The target is a TNase-like domain-containing protein from Hyphomicrobiales, or possibly one domain of it: MRLVCLVLFLGLTPALAADEETPPREIAGPVTARVIKVRDGDTVEVEAYIWPLQSVTVAVRLRNVDAPELRGQCEAERTSAWQARERLAALVGDGPVQLRRISGDKYFGRVLADLSSPTEPDIATRLLREGLVDAYDGGRRRNWCATVGALKQALPTRG

The starting design is an 82-residue minibinder: DDDDEEDVEELKEILEENKDNISEELSKVQAIEILLPSGIKYTILRPIEIRDASGLYLDYYILAVDKNGKETPFTLRFPIEQ

Co-folded model of the target and the binder:
């Protein structure tokens, strides 16, 4: 019985993992940043501290979530967008934020990332649990207007 | 204006006195609409629980649309009993 070929297979796998000739597409982080402004319920503008005494201003899109549009078609969507933006502003707070799993986005000047603050380790998941944003992978977007008008006659009012 | 102030007090009463019914309806739909005698329509979203240093609150996000179509967003905050 001959066992000659098994040893060579184990030796090649580490060498193949070392062949990174292009810049990584994702930066693991953490990268510390300060929030310049909250654009909407899934996007913040930050100054990211990428190196000693060096920073970059960039828009950060929260991974895998989609917020309602501030210029949405109905009052419910516009109000929901405003709520999501204000909540994201509260969750990021006044202190520094941390960016992780940072990757380029199809839009110039924007990156995809996970975002945390001193009080909230996973801001996108918190917004999802609160129903302020929807899960999103590039496919169908939620209809934030679908169920508004059916309700007002069923609710007792004291007019 | 004066109508807005009177309406805000009326909304507070409606939300407090009907909170269980409103909560149940908001579990099924994105928003509820209330038209008050002033002619102003209020779109009310599902509230958010907020904890801060002074306690636990329920915050309602509301859009007022007056007779001319002017939109005014605001919040109403209620303490949560523990």
């Amino acid at each position: 019985m001959r066992l000659v070929c098994l040893v060579l297979f184990l030796g090649l796998t580490p060498a193949l993992a070392a062949d990174e000739e292009t810049p990584p597409r994702e930066i693991a982080g953490p990268v510390t940043a300060r929030v310049i402004k909250v654009r909407d319920g899934d996007t913040v503008e930050v100054e990211a501290y990428i190196w000693p005494l060096q920073s970059v201003t960039v828009a950060v899109r929260l991974r895998n979530v989609d917020a309602p549009e501030l210029r949405g078609q109905c009052e419910a969507e516009r109000t929901s967008a405003w709520q999501a933006r204000e909540r994201l502003a509260a969750l990021v707070g006044d202190g520094p934020v941390q960016l992780r799993r940072i990757s380029g986005d199809k839009y110039f000047g924007r990156v995809l990332a996970d975002l945390s603050s001193p009080t909230e380790p996973d801001i996108a998941t918190r917004l999802l649990r609160e129903g302020l944003v929807d899960a999103y992978d590039g496919g169908r977007r939620r209809n934030w207007c679908a169920t508004v008008g059916a309700l007002k006659q069923a609710l007792p009012t004291r007019g | 204006d004066d109508d807005d102030e009177e309406d805000v007090e009326e909304l507070k009463e409606i939300l407090e006195e009907n909170k269980d019914n409103i909560s149940e309806e908001l579990s099924k739909v994105q928003a509820i609409e209330i038209l008050l005698p002033s002619g102003i329509k209020y779109t009310i979203l599902r509230p958010i629980e907020i904890r801060d240093a002074s306690g636990l609150y329920l915050d309602y996000y509301i859009l007022a649309v007056d007779k001319n179509g002017k939109e005014t967003p605001f919040t109403l905050r209620f303490p949560i009993e523990q």

The site combines a helical surface of the target, running from Glu75 to Arg87, with nearby Leu132 and a long loop stretch from Arg142 to Pro156. All structures and effects described here are predictions, with no binding measurements behind them. Each variant is compared with the baseline, the best design up to that point. Mutations are always in the binder.

What does V29E do in the loop after the binder's helix?

Prediction: The variant is expected to be a much weaker binder. Val29 packs against the target's Thr147, but with glutamate there is no reliable bound pose to inspect. A charge may be a poor substitute for this small nonpolar contact.

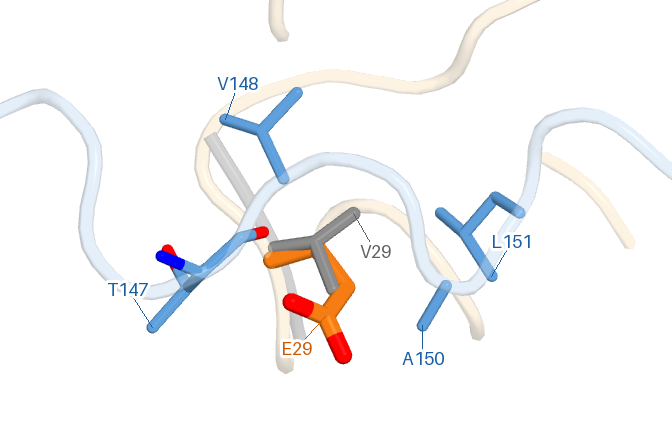
V29E near the target's Thr147 and Val148, with the old side chain in gray, the new one in orange and target residues in blue. Throughout, dashed lines are the polar contacts of just the one model drawn; the text goes by what most predictions agree on, which may be fewer bonds.

How does L45M fare in another binder loop?

Prediction: Much weaker binding is expected. Leu45 rests on the target's Thr79, Ser80 and Gln83, and the methionine variant finds no convincing pose. Both side chains are hydrophobic, so methionine's extra length and flexibility may be the trouble.

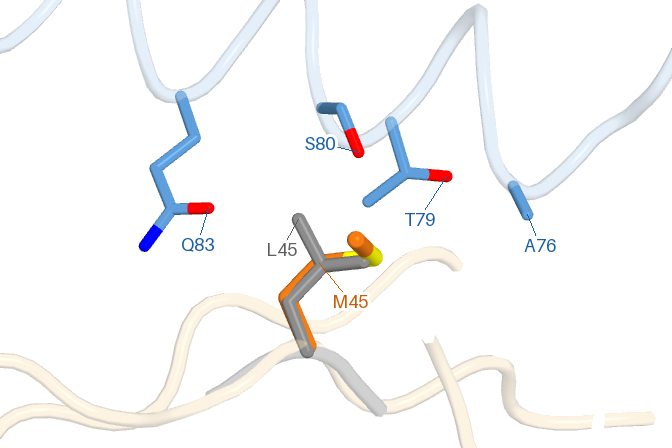
L45M beside the target's Thr79, Ser80 and Gln83.

What about I48L, in the binder's third strand?

Prediction: This one is expected to be a stronger binder, and it becomes the baseline. Leu48 keeps isoleucine's contacts with the target's Gln83 and Leu132 and also reaches Arg87. Branching farther from the backbone seems to suit this patch. Elsewhere, the binder's Ile22 gains a contact with the target's Leu151.

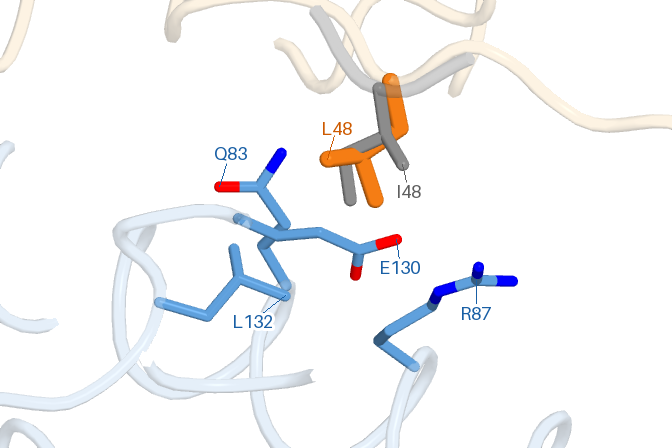
I48L with the target's Gln83, Arg87 and Leu132.

What happens when N21E in the helix joins Y61A and P73H in the fourth and fifth strands?

Prediction: The combination is expected to bind more strongly, and all three mutations carry forward. Position 21 trades the target's Gln153 for Leu151. Ala61 still touches Trp82 and Gln83, giving up tyrosine's contact with Glu86, while His73 adds Thr79 to proline's contact with Trp82. The gain comes despite lost hydrogen bonds at the binder's Gln30 and Arg46, and it cannot be assigned to any one mutation.

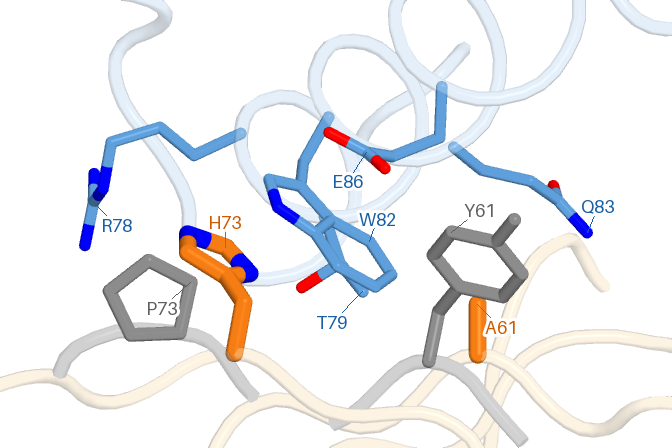
Y61A and P73H around the target's Thr79, Trp82, Gln83 and Glu86.

How does the binder respond to V29N?

Prediction: A weaker binder is expected. Val29 lies against the target's Val148 in this baseline, whereas Asn29 also touches Thr147 and Gly149, and neighboring Gln30 regains a backbone hydrogen bond to Thr147. The added contacts don't explain the decline. As with glutamate, the cost may lie in putting a polar group against a nonpolar neighbor.

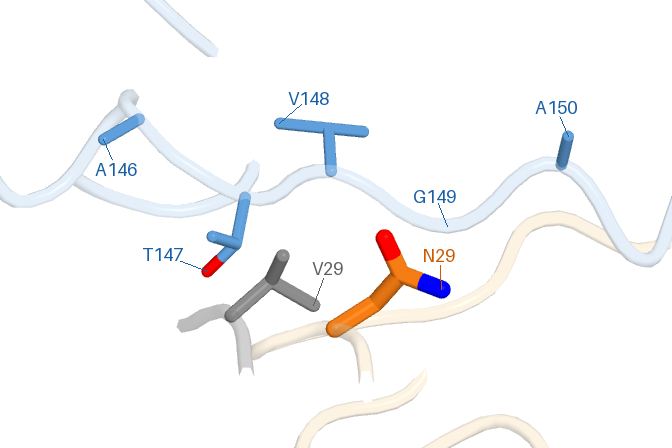
V29N along the target's Thr147, Val148 and Gly149.

What comes of combining E17Y in the helix, L36M in the first strand and A61Q?

Prediction: The result is expected to be a much weaker binder, and it has no dependable pose. Neither Glu17 nor Leu36 holds a lasting contact in the baseline, while Ala61 sits against the target's Trp82 and Gln83. Glutamine might fit poorly there, but the other mutations could equally be responsible.

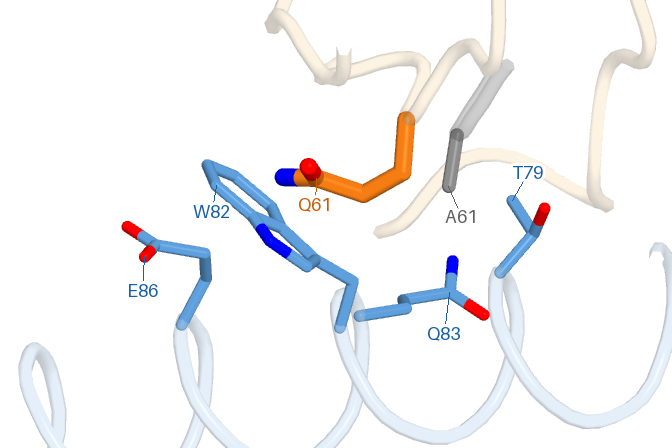
A61Q facing the target's Trp82 and Gln83.

What does L63Q change in the fourth strand?

Prediction: Binding is expected to weaken. Gln63 meets the same target residues as leucine, Glu75 and Thr79. A plausible reading is that leucine covers the carbon-rich parts of those side chains, while an amide sheds water there without gaining a hydrogen bond to the target.

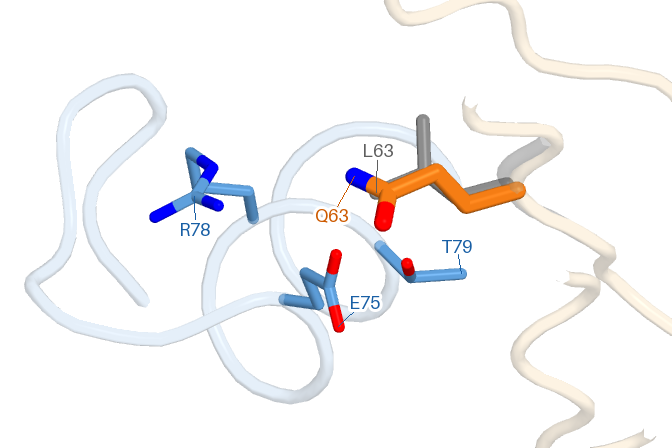
L63Q next to the target's Glu75 and Thr79.

How do N18F in the helix, V29E and H73Y work together?

Prediction: Together they are expected to make a weaker binder. Phe18 reaches the target's Leu155 and Pro156, where asparagine had no stable contact, and Tyr73 adds Arg78 to histidine's contacts with Thr79 and Trp82. Glu29, however, leaves Val148 for Thr147 and Gly149, and the binder's Gln30 loses its hydrogen bond to Arg142. V29E is a suspect given its earlier showing, which leaves the value of the aromatic mutations unknown.

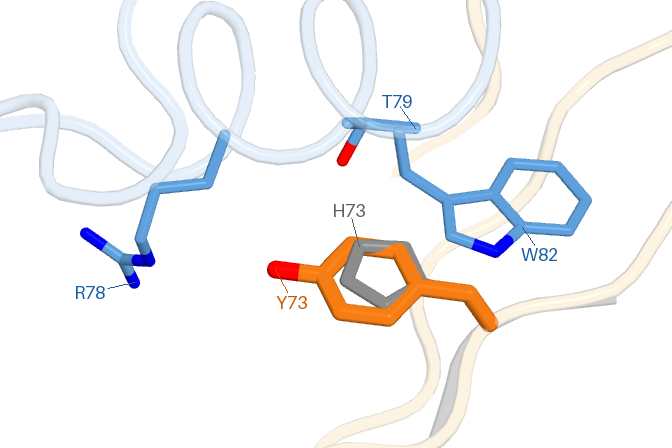
H73Y with the target's Arg78, Thr79 and Trp82.

And E17W with V29Q and the first-strand mutation I32L?

Prediction: This variant is expected to bind far more weakly. Trp17 picks up the target's Thr157 and Arg158, Gln29 moves from Val148 to Thr147 and Gly149, and Leu32 settles on Gly149 where isoleucine only grazed Val148. Meanwhile, the binder's Gln30 loses its hydrogen bonds to Ser80 and Arg142. The new packing may not repay that loss, though no single mutation can be blamed.

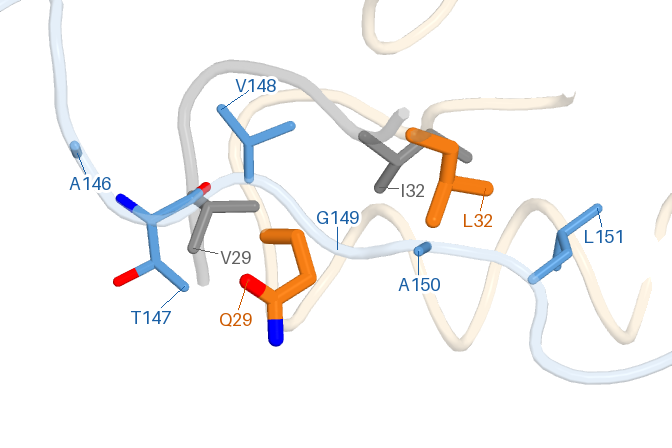
V29Q and I32L beside the target's Thr147, Val148 and Gly149.

What is the effect of L45Y?

Prediction: Tyrosine is expected to give a weaker binder. It touches the target's Ala76 and Thr79, abandoning leucine's contacts with Ser80 and Gln83. The whole binder shifts, and its Gln30 lets go of Ser80 and Arg142. The ring may be too large to fit in the original pose.

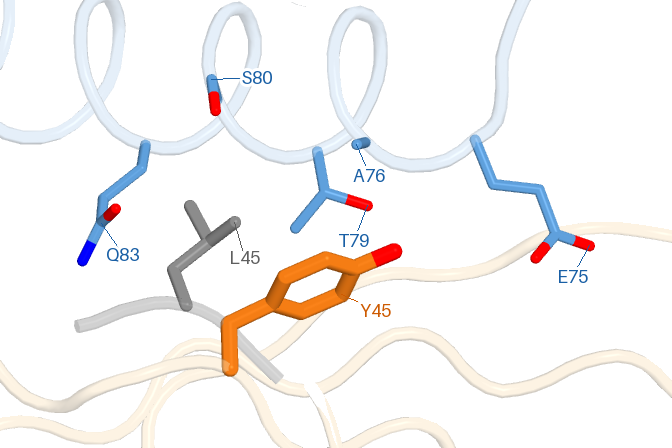
L45Y among the target's Ala76, Thr79, Ser80 and Gln83.

What if E33Y, L63P and E71D, each in a different strand, arrive at once?

Prediction: A much weaker binder is expected, with no trustworthy pose. In the baseline, Glu33 sits near the like-charged Glu75 of the target, Leu63 packs on Glu75 and Thr79, and Glu71 forms a salt bridge with Arg78. Proline tends to disrupt strands, and the shorter aspartate might strain the salt bridge, but these effects cannot be separated.

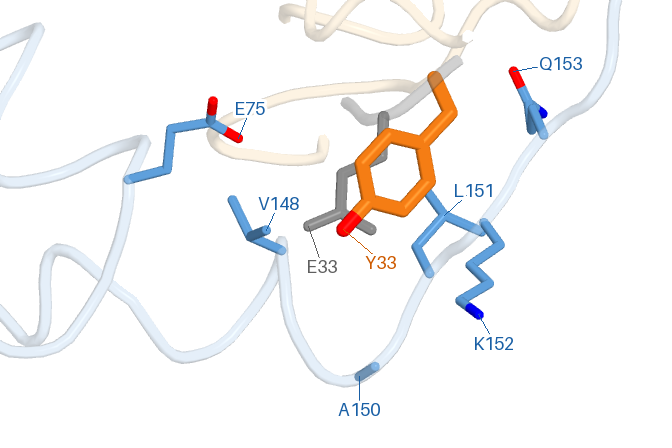
E33Y near the target's Glu75, Val148 and Lys152.

Where do L45I, L48Q and A61I take the design?

Prediction: They are expected to weaken binding greatly. Ile45 keeps leucine's contacts with the target's Thr79, Ser80 and Gln83. Gln48 retains Gln83 and Leu132 and adds a hydrogen bond to Glu130, while Ile61 extends beyond Trp82 and Gln83 to Glu86. These contacts offer no clear explanation, although a polar group beside Leu132 or crowding at position 61 could contribute.

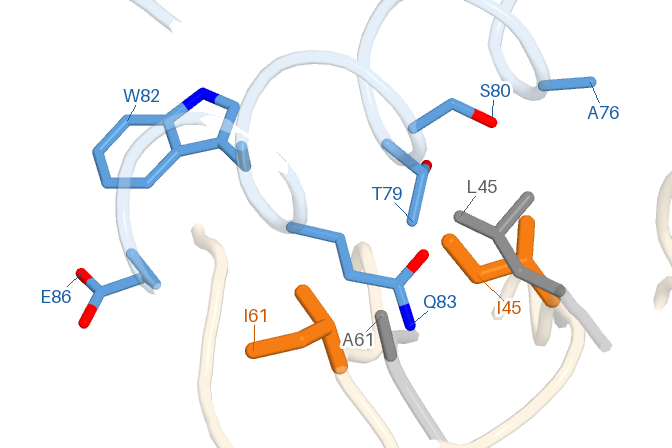
L45I and A61I against the target's Thr79, Ser80, Trp82, Gln83 and Glu86.

How is L63F received?

Prediction: It is expected to produce a much weaker binder. Phe63 still packs on the target's Glu75 and Thr79, but the binder's Thr43 loses Glu75, Gln30 loses its hydrogen bond to Ser80, and Glu21 leaves Leu151. Taken with the glutamine result, this suggests that the position needs leucine's size and shape as well as its nonpolar character.

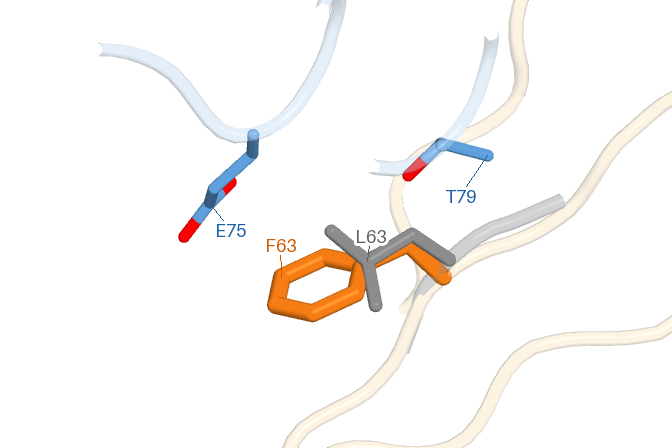
L63F beside the target's Glu75 and Thr79.

What follows from K41Q in the second strand?

Prediction: The variant is expected to be a weaker binder. Lysine's salt bridge with the target's Glu75 becomes a neutral hydrogen bond, and the binder's Gln30 loses contact with Trp144. The positive charge probably matters because the binder's own Glu33 also lies close to Glu75.

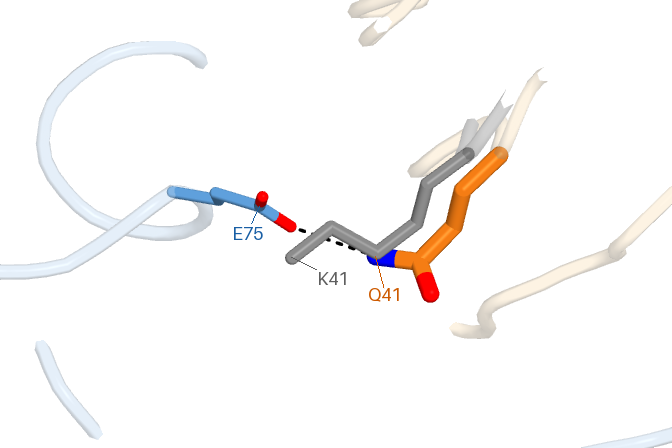
K41Q opposite the target's Glu75.

What does F74W do in the fifth strand?

Prediction: On this baseline, much weaker binding is expected. Both rings only brush the target's Trp82, so the direct contact explains little. Farther away, the binder's Gln30 loses Ser80 and Trp144, and its Leu45 loses Gln83, hinting at an indirect effect on how the binder sits.

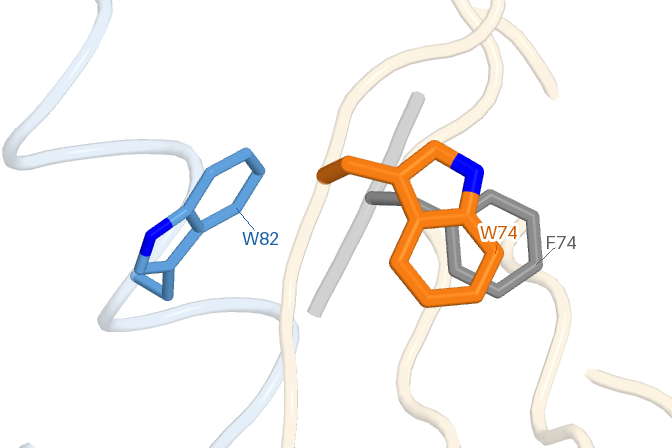
F74W near the target's Trp82.

How does L45V compare?

Prediction: Valine is expected to make a stronger binder, and this variant becomes the baseline. Val45 keeps only Thr79 of leucine's target partners, and the binder's His73 loses Thr79. In exchange, Val29 gains Gly149, while Gln30 gains packing on Ala76 and a backbone hydrogen bond to Thr147. A smaller side chain may let that neighboring loop seat better, which would fit the poor results with methionine and tyrosine.

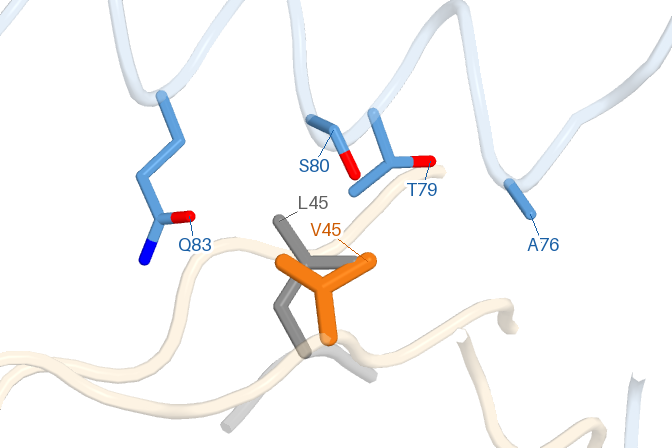
L45V with the target's Ala76, Thr79, Ser80 and Gln83.

What happens with K28R at the end of the helix, A31L in the loop and E33W?

Prediction: The trio is expected to be a much weaker binder. Position 28 makes only glancing contact either way. Leu31 adds the target's Glu75 to alanine's contact with Ala76, and Trp33 moves from Val148 to Gln153. Both positions lose their backbone hydrogen bonds to Gly149, and the pose shifts. Added bulk may pry the backbones apart, outweighing any relief from removing a negative charge near Glu75.

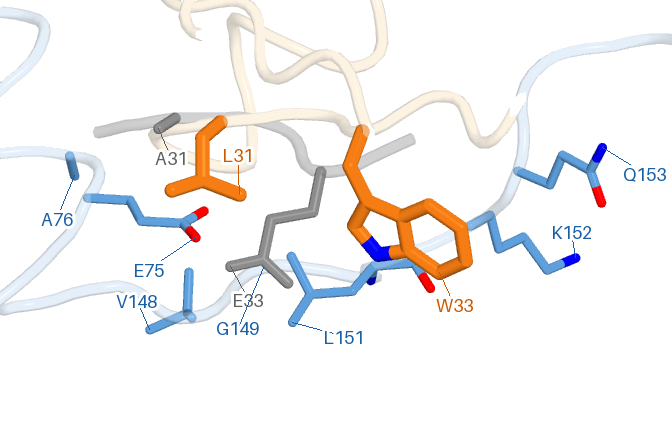
E33W and A31L around the target's Glu75, Ala76, Gly149 and Gln153.

What does F74W do with Val45 in place?

Prediction: This time it is expected to bind about as well as the baseline, which is retained. Trp74, like phenylalanine, just grazes the target's Trp82. The earlier penalty apparently depends on the surrounding design, but neither version shows a benefit.

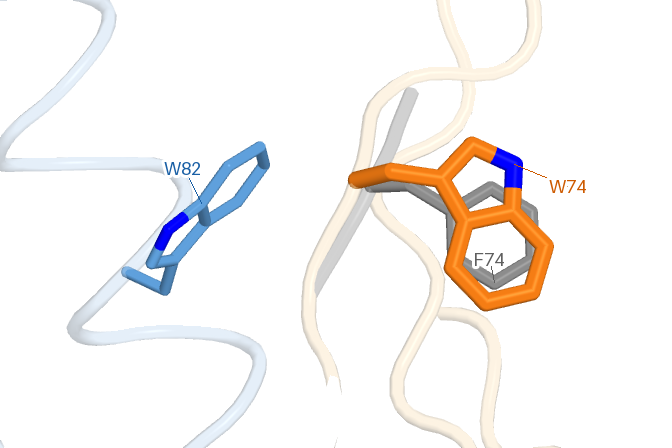
F74W and the target's Trp82.

The best design carries N21E, L45V, I48L, Y61A and P73H. It has a confidently predicted interface and is expected to be a much stronger binder than the starting design: DDDDEEDVEELKEILEENKDEISEELSKVQAIEILLPSGIKYTIVRPLEIRDASGLYLDYAILAVDKNGKETHFTLRFPIEQ

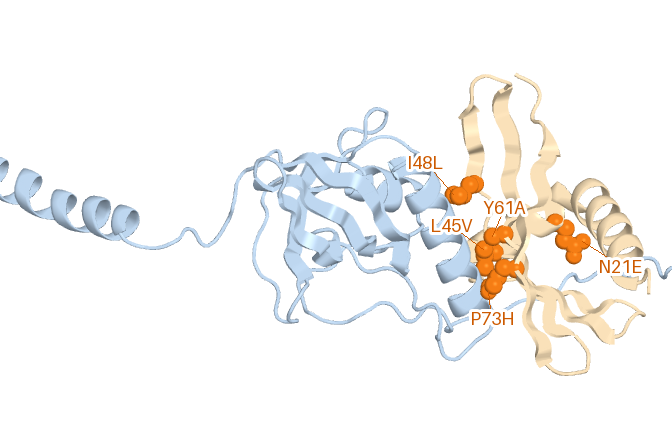
The final complex, with the target in pale blue, the binder in pale orange and the side chains that differ from the start as orange spheres.

The predictions favor a binder that lies closely along the target's loop. Nonpolar Val29 packs on Thr147 through Gly149, while Ala31 and Glu33 make backbone hydrogen bonds with Gly149. Gln30 links the loop to the target's helix by hydrogen bonding to Arg142 and Ser80. It was never mutated, but several variants predicted to be weaker lose one or both of those bonds. Nearby, the binder's Ile22 and Ile32 cover the target's Leu151.

Along the target's helix, the predictions favor modest aliphatic side chains: Val45 on Thr79, Leu63 on Glu75 and Thr79, and Leu48 among Gln83, Arg87 and Leu132. A positive charge at position 41 complements the target's Glu75, and the binder's Glu71 pairs with Arg78. Ala61 and His73 beside Trp82, and Glu21 beside Leu151, are supported only as a group.

The changes to avoid are polar residues at binder positions 29 and 63, long or aromatic side chains at 45, a ring at 63 and loss of the charge at 41, with added bulk at 31 and 33 also suspect. On this surface, a snug fit that preserves the loop's hydrogen bonds appears to matter more than touching additional target residues.